Designing a minibinder against a methylated-DNA--[protein]-cysteine S-methyltransferase

The target is a methylated-DNA--[protein]-cysteine S-methyltransferase, a type of DNA repair protein, from an unclassified Candidatus Aminicenantes organism. The sequence used may be just one domain of it.

Target sequence: MARPRLIFTTISFSQGLLLLIKSGSLIKEIKYLASEKDLFSYLAQLEQKYSPKPIRDEISFKEEKDLFHRYFKGQPVNFNHLPLDFSQGTLFQVKVWQEAQNIPYGRTVTYKELAQRINHSGYRSIGQALGQNPFLIVVPCHRVLSSNGRLGGFSAGLSLKKYLLALEGVRL

Starting binder, 83 residues: QYLLYLYEQYYQYLLQQQQQVRRRLRQAEDELEEEEAYARRHGRSVNSSVARQYIRQLRRKEAELEALIQQVRRVLRRLRRQQ

The site includes the target's loop from Leu84 to Thr90 and the helix after it, which carries Leu91, Val94, Lys95 and Gln98. It also takes in Met1, Arg3, Leu26, Lys49 and Ser51. The binder meets it with two helices, and each trial mutates the current lead, meaning the best design so far. All structures and outcomes here are computed, and none has been confirmed by experiment.

Trial 1 changes binder leucine 58 to arginine and leucine 68 to phenylalanine, both on the second helix. Leu58 rests against the target's Ser87, and Leu68 against its Arg3. Given these mutations, the model expects greatly diminished binding. It cannot place the variant reliably, so there are no new contacts to read. A long charged chain may fit poorly against the loop, or the ring may crowd Arg3.

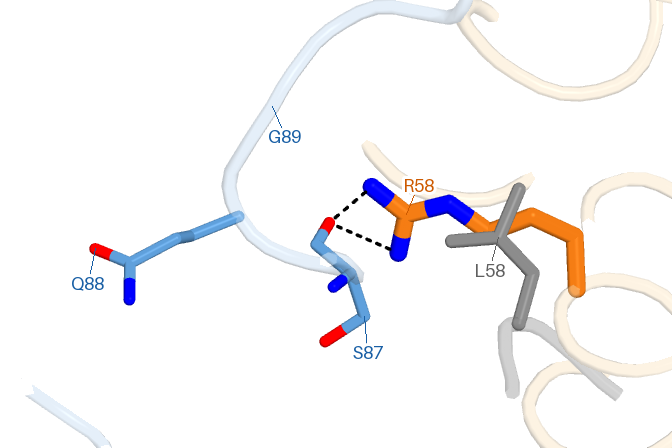
Leucine 58 to arginine near target Ser87, Gln88 and Gly89, with the old side chain gray, the new one orange and target residues blue. These views use one predicted model apiece and draw its polar contacts as dashes; a bond that most other predictions lack is treated as absent in the text.

Trial 2 changes alanine 28 to lysine, glutamine 57 to methionine and leucine 58 to glutamate. Ala28, on the first helix, grazes the target's Leu91, Gln57 hydrogen bonds to the backbone of Leu84 and Phe86, and Leu58 lies on Ser87. The set is predicted to make the binder bind far worse, and no dependable complex emerges. Methionine cannot replace the amide's hydrogen bonds, which is one plausible cause. Both charges have now failed at 58, though never alone.

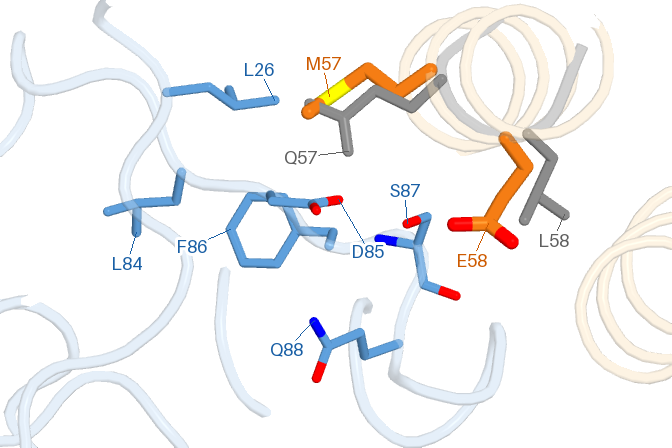
Glutamine 57 to methionine and leucine 58 to glutamate, overlaid on the earlier pose near target Leu26 and Leu84 through Gln88.

Trial 3 changes tyrosine 54 to alanine, glutamine 57 to methionine and leucine 68 to asparagine. Tyr54 nestles among the target's Phe86, Gly89, Thr90, Leu91 and Val94 and hydrogen bonds to the Gly89 backbone. Gln57 holds the loop backbone, and Leu68 meets Arg3. When these go into the current lead, predicted binding is severely weakened, and the binder's position becomes uncertain. Losing both a well-embedded ring and its neighbor's hydrogen bonds probably removes the center of the interface.

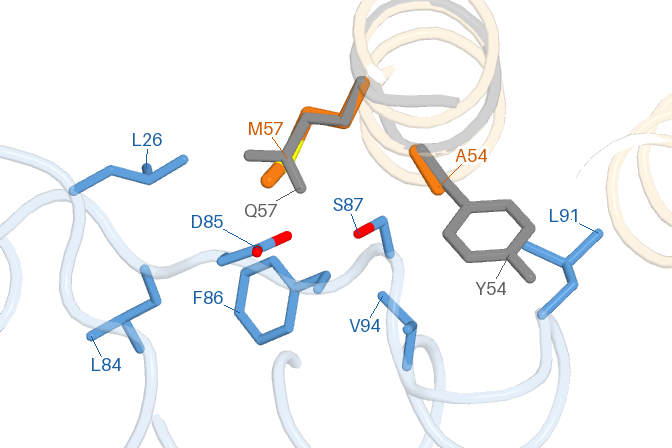
Tyrosine 54 to alanine and glutamine 57 to methionine, overlaid on the earlier pose near target Phe86, Leu91 and Val94.

Trial 4 changes glutamate 35 to lysine, valine 50 to proline and glutamine 53 to asparagine. Glu35 forms a salt bridge with the target's Lys95, Val50 leans on Lys95 and Gln98, and Gln53 brushes Gln98. Swap these in and the design ends up a much weaker predicted binder, without a trustworthy docking arrangement. Lysine would put like charge beside Lys95, and proline could disturb the second helix.

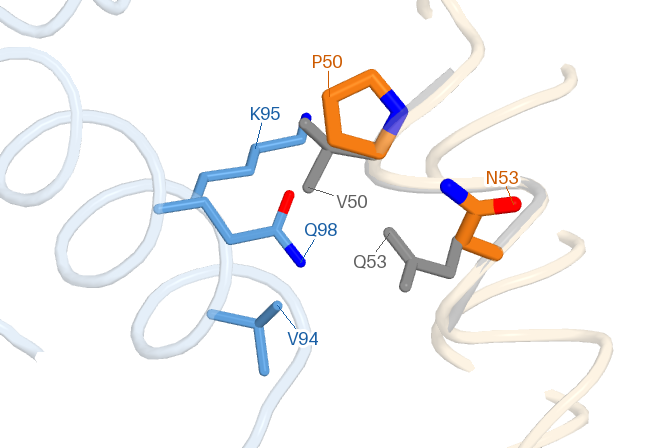
Valine 50 to proline and glutamine 53 to asparagine, overlaid on the earlier pose near target Val94, Lys95 and Gln98.

Trial 5 changes alanine 28 to glutamine, glutamate 35 to methionine and tyrosine 54 to aspartate. Ala28 is at the edge of the target's Leu91, Glu35 pairs with Lys95, and Tyr54 sits between loop and helix. The mutations render the modelled binder far less sticky, and the model settles on no clear placement. A small charged group seems a poor substitute for a ring among Phe86, Leu91 and Val94, and methionine also gives up the salt bridge.

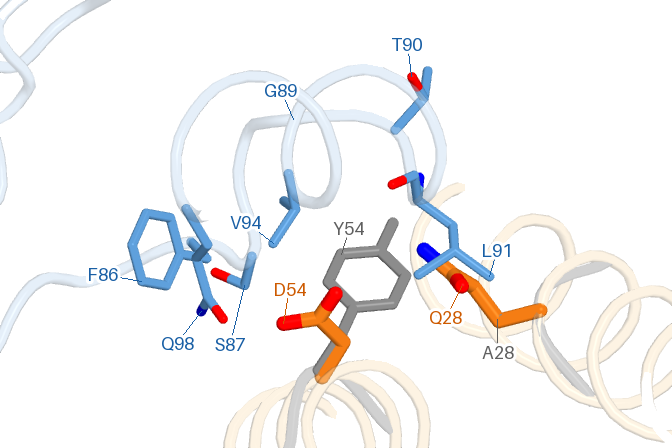
Tyrosine 54 to aspartate and alanine 28 to glutamine, overlaid on the earlier pose near target Phe86, Gly89, Leu91 and Val94.

Trial 6 changes arginine 24 to valine, glutamate 31 to alanine and alanine 51 to serine. Arg24 hydrogen bonds to the backbone of the target's Ser87 and Gln88, Glu31 skims Leu91, and Ala51 presses against Leu91. Given this trio, the model expects sharply diminished binding and offers no reliable structure of the complex. Valine cannot hydrogen bond to the loop, and serine adds polarity beside a leucine, but the effects cannot be separated.

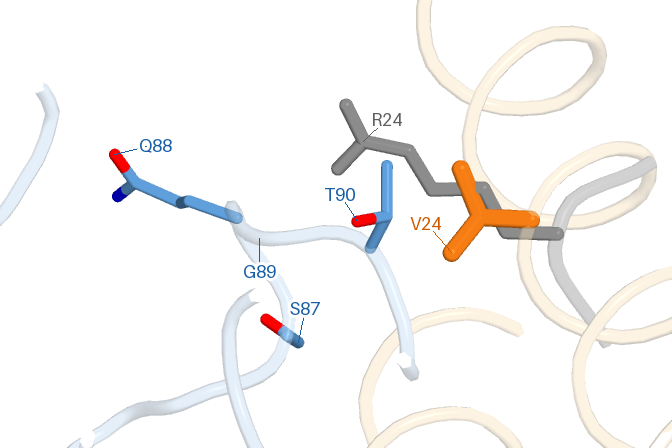
Arginine 24 to valine near target Ser87 through Thr90.

Trial 7 changes tyrosine 10 to threonine, arginine 24 to threonine and valine 50 to tryptophan. Tyr10 hydrogen bonds to the target's Arg3 and lies against Ser51, Arg24 reaches the loop backbone, and Val50 meets Lys95 and Gln98. Together they are predicted to make the binder bind much worse, again with its placement unresolved. Tryptophan may be too bulky here, and threonine, branched like valine, tends to be uncomfortable in a helix.

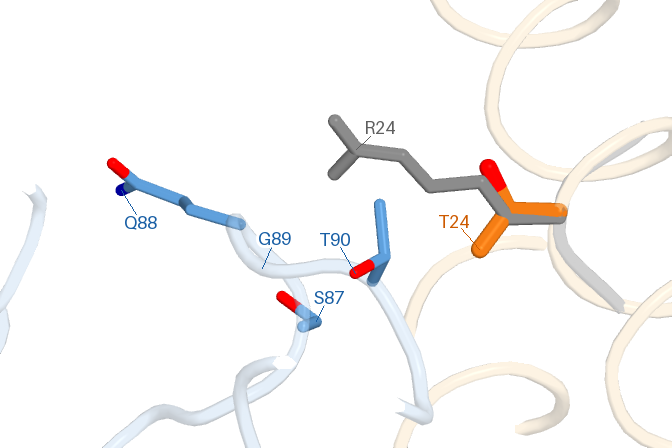
Arginine 24 to threonine near target Ser87 through Thr90.

Trial 8 changes tyrosine 10 to lysine, tyrosine 13 to phenylalanine and glutamate 64 to aspartate. Tyr10 contacts the target's Arg3 and Ser51, Tyr13 hydrogen bonds to the Lys49 backbone, and Glu64 has no lasting partner. When these are introduced, predicted binding improves, and the variant becomes the current lead. Lys10 only brushes Ser51, Phe13 lies against Gln48, and Asp64 lightly meets Arg3. Elsewhere, Gln57 gains a hydrogen bond to the Ser87 backbone and Leu68 leaves Arg3. A small shift in seating may favor the loop contacts, and evidently the tyrosines' hydrogen bonds can be spared.

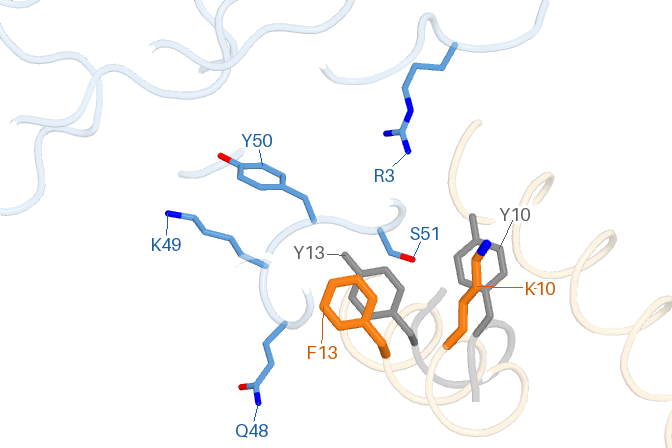
Tyrosine 13 to phenylalanine and tyrosine 10 to lysine near target Arg3 and Gln48 through Ser51.

Trial 9 changes arginine 24 to asparagine and leucine 68 to serine. Arg24 still bonds to the backbone of the target's Ser87 and Gln88, while Leu68 now has no consistent contact. Swap these in and the design ends up a stronger predicted binder, so both are kept. Asn24 just reaches Gly89, Ser68 hydrogen bonds to Arg3, and Asp64 settles against Arg3 too. A more polar setting for that arginine may explain the gain. Arg24's hydrogen bonds prove dispensable here, so their loss is a doubtful explanation for trials 6 and 7.

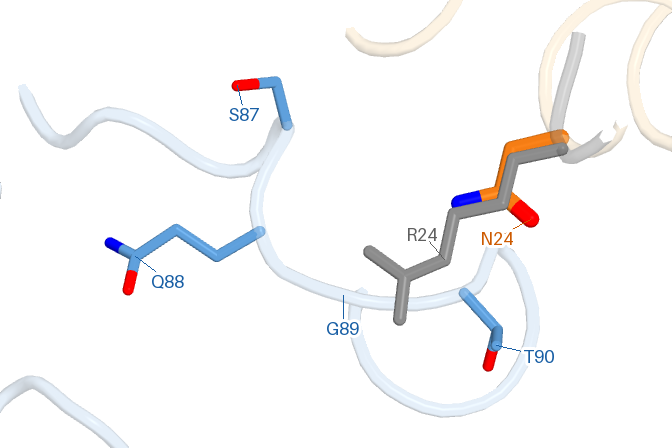
Arginine 24 to asparagine near target Ser87 through Thr90.

Trial 10 changes lysine 10 to tyrosine, glutamate 35 to arginine and alanine 51 to serine. In the current lead, Lys10 rests on the target's Ser51, Glu35 pairs with Lys95, and Ala51 touches Leu91. The mutations render the modelled binder far less sticky, with no convincing bound arrangement. Tyr10 was compatible with a docked complex at the start, so suspicion falls more on the positive charge facing Lys95 or the serine beside Leu91.

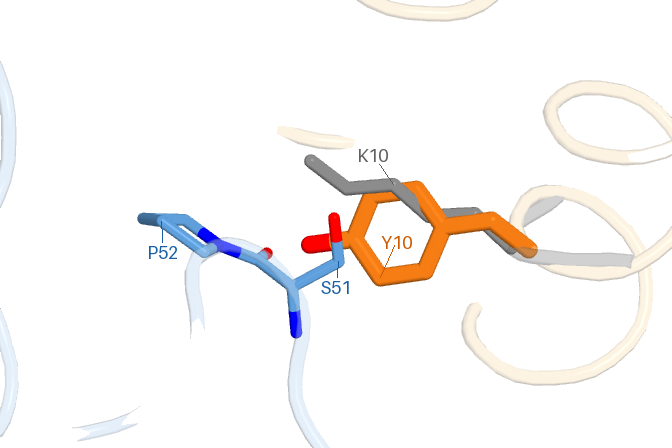
Lysine 10 to tyrosine, overlaid on the earlier pose near target Ser51 and Pro52.

Trial 11 changes only valine 50 to phenylalanine. Val50 sits against the target's Lys95 and Gln98. Given this mutation, the model expects improved binding, and it is carried forward. Phe50 keeps Gln98 and reaches Phe86 and Val94, probably covering hydrophobic surface that valine is too short to reach. The surroundings adjust as well. Glu31 takes over the Lys95 salt bridge from Glu35, and Asp64 forms one with Arg3. Ala51 loses Leu91, and Gln53 loses a hydrogen bond it had been making to Gln98.

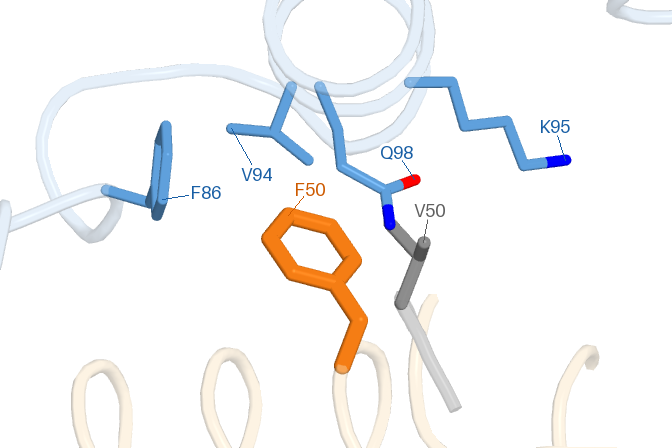
Valine 50 to phenylalanine near target Phe86, Val94, Lys95 and Gln98.

Trial 12 changes glutamine 20 to lysine, alanine 51 to leucine and arginine 60 to glutamine. Gln20 and Ala51 have no persistent target contact, and Arg60 lies close to the target's similarly charged Arg3. The set is predicted to make the binder bind better, giving a new current lead. Lys20 remains without a partner, Leu51 grazes Leu91, and Gln60 grazes Met1. Relief of charge repulsion is a likely contributor, perhaps helped by the extra hydrophobic touch, though neither is tested alone.

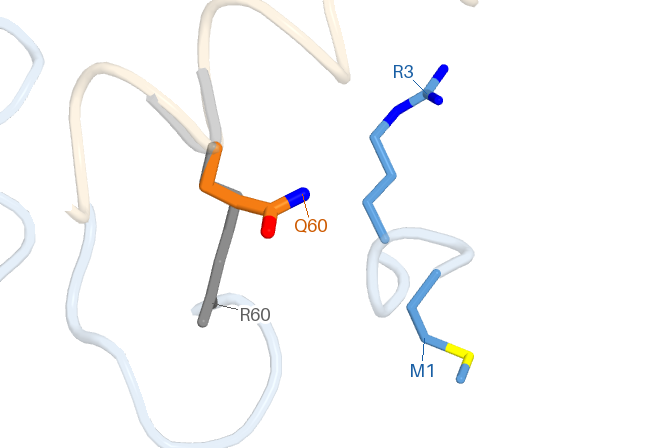
Arginine 60 to glutamine near target Met1 and Arg3.

Trial 13 changes asparagine 24 to tyrosine, glutamate 31 to aspartate and lysine 61 to histidine. Asn24 now rests on the target's Thr90, Glu31 lies along Leu91 while pairing with Lys95, and Lys61 contacts Ser87. When these enter the current lead, predicted binding is greatly weakened. Several contacts are added: Tyr24 covers Gly89 and Thr90, His61 hydrogen bonds to Ser87, Leu51 closes on Leu91, and Ser68 bonds to the backbone of target Ser51. However, the shorter Asp31 loses the salt bridge and hardly reaches Leu91, and Phe50 leaves Phe86. Those losses appear to outweigh the gains.

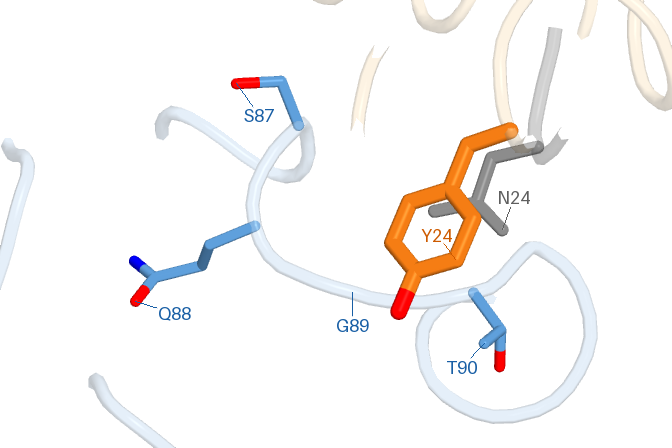
Asparagine 24 to tyrosine near target Ser87 through Thr90.

Trial 14 changes phenylalanine 50 to isoleucine and leucine 51 to phenylalanine. Phe50 spans the target's Phe86, Val94 and Gln98, and Leu51 lightly touches Leu91. Swap these in and the design ends up a far weaker predicted binder. Ile50 retains only Gln98, while Phe51 lies against Leu91 and Lys95. Moving the ring one position along leaves Phe86 and Val94 less covered, which is the likely cost and agrees with trial 11.

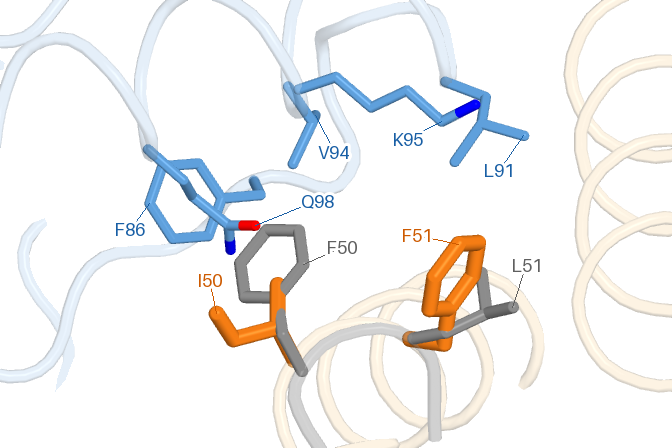
Phenylalanine 50 to isoleucine and leucine 51 to phenylalanine near target Phe86, Leu91, Val94, Lys95 and Gln98.

Trial 15 changes only glutamine 53 to isoleucine. Gln53 now brushes the target's Leu84 and Phe86. The mutation renders the modelled binder about as sticky as before, and the current lead stays. Ile53 makes no regular contact, suggesting that this position contributes little.

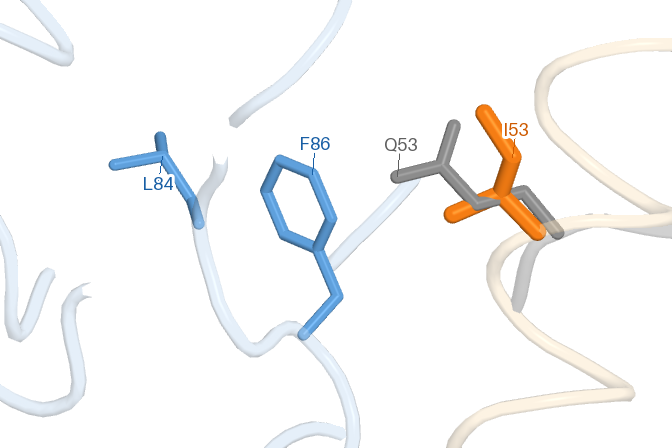
Glutamine 53 to isoleucine near target Leu84 and Phe86.

The best design overall comes from trial 12 and combines the mutations of trials 8, 9, 11 and 12. It is predicted to bind far better than the start, with a confidently modelled interface.

Final sequence: QYLLYLYEQKYQFLLQQQQKVRRNLRQAEDELEEEEAYARRHGRSVNSSFLRQYIRQLRQKEADLEASIQQVRRVLRRLRRQQ

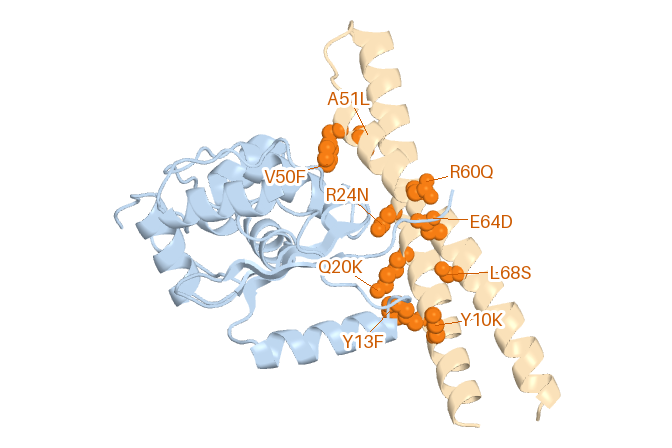
The whole final complex, with the target pale blue, the binder pale orange and side chains that differ from the start as orange spheres.

The predictions favor two aromatic side chains at the center of this interface. Binder Phe50 covers the target's Phe86, Val94 and Gln98, and is the only improvement isolated by a single mutation. Tyr54 meets Phe86, Leu91 and Val94 while hydrogen bonding to the backbone of Gly89 and Leu91. Beside them, the models favor an amide at 57 for the Leu84 and Phe86 backbone, leucine at 58 against Ser87, and an acid long enough to reach Lys95, finally Glu31. Near the target's Arg3 they favor acidic or neutral polar residues, here Asp64, Gln60 and Ser68. Binder Lys10, Phe13, Asn24 and Lys61 complete the edges, at target Ser51, Lys49, Thr90 and Ser87 respectively.

The predictions argue against removing the ring at 50 or 54, losing the amide at 57, charging 58, shortening Glu31, putting serine at 51, or placing positive charge at 35 or 60, near the target's Lys95 and Arg3. These warnings rest mostly on combined mutations, so each is tentative. Extra contacts at the rim do not appear to make up for a weakened center.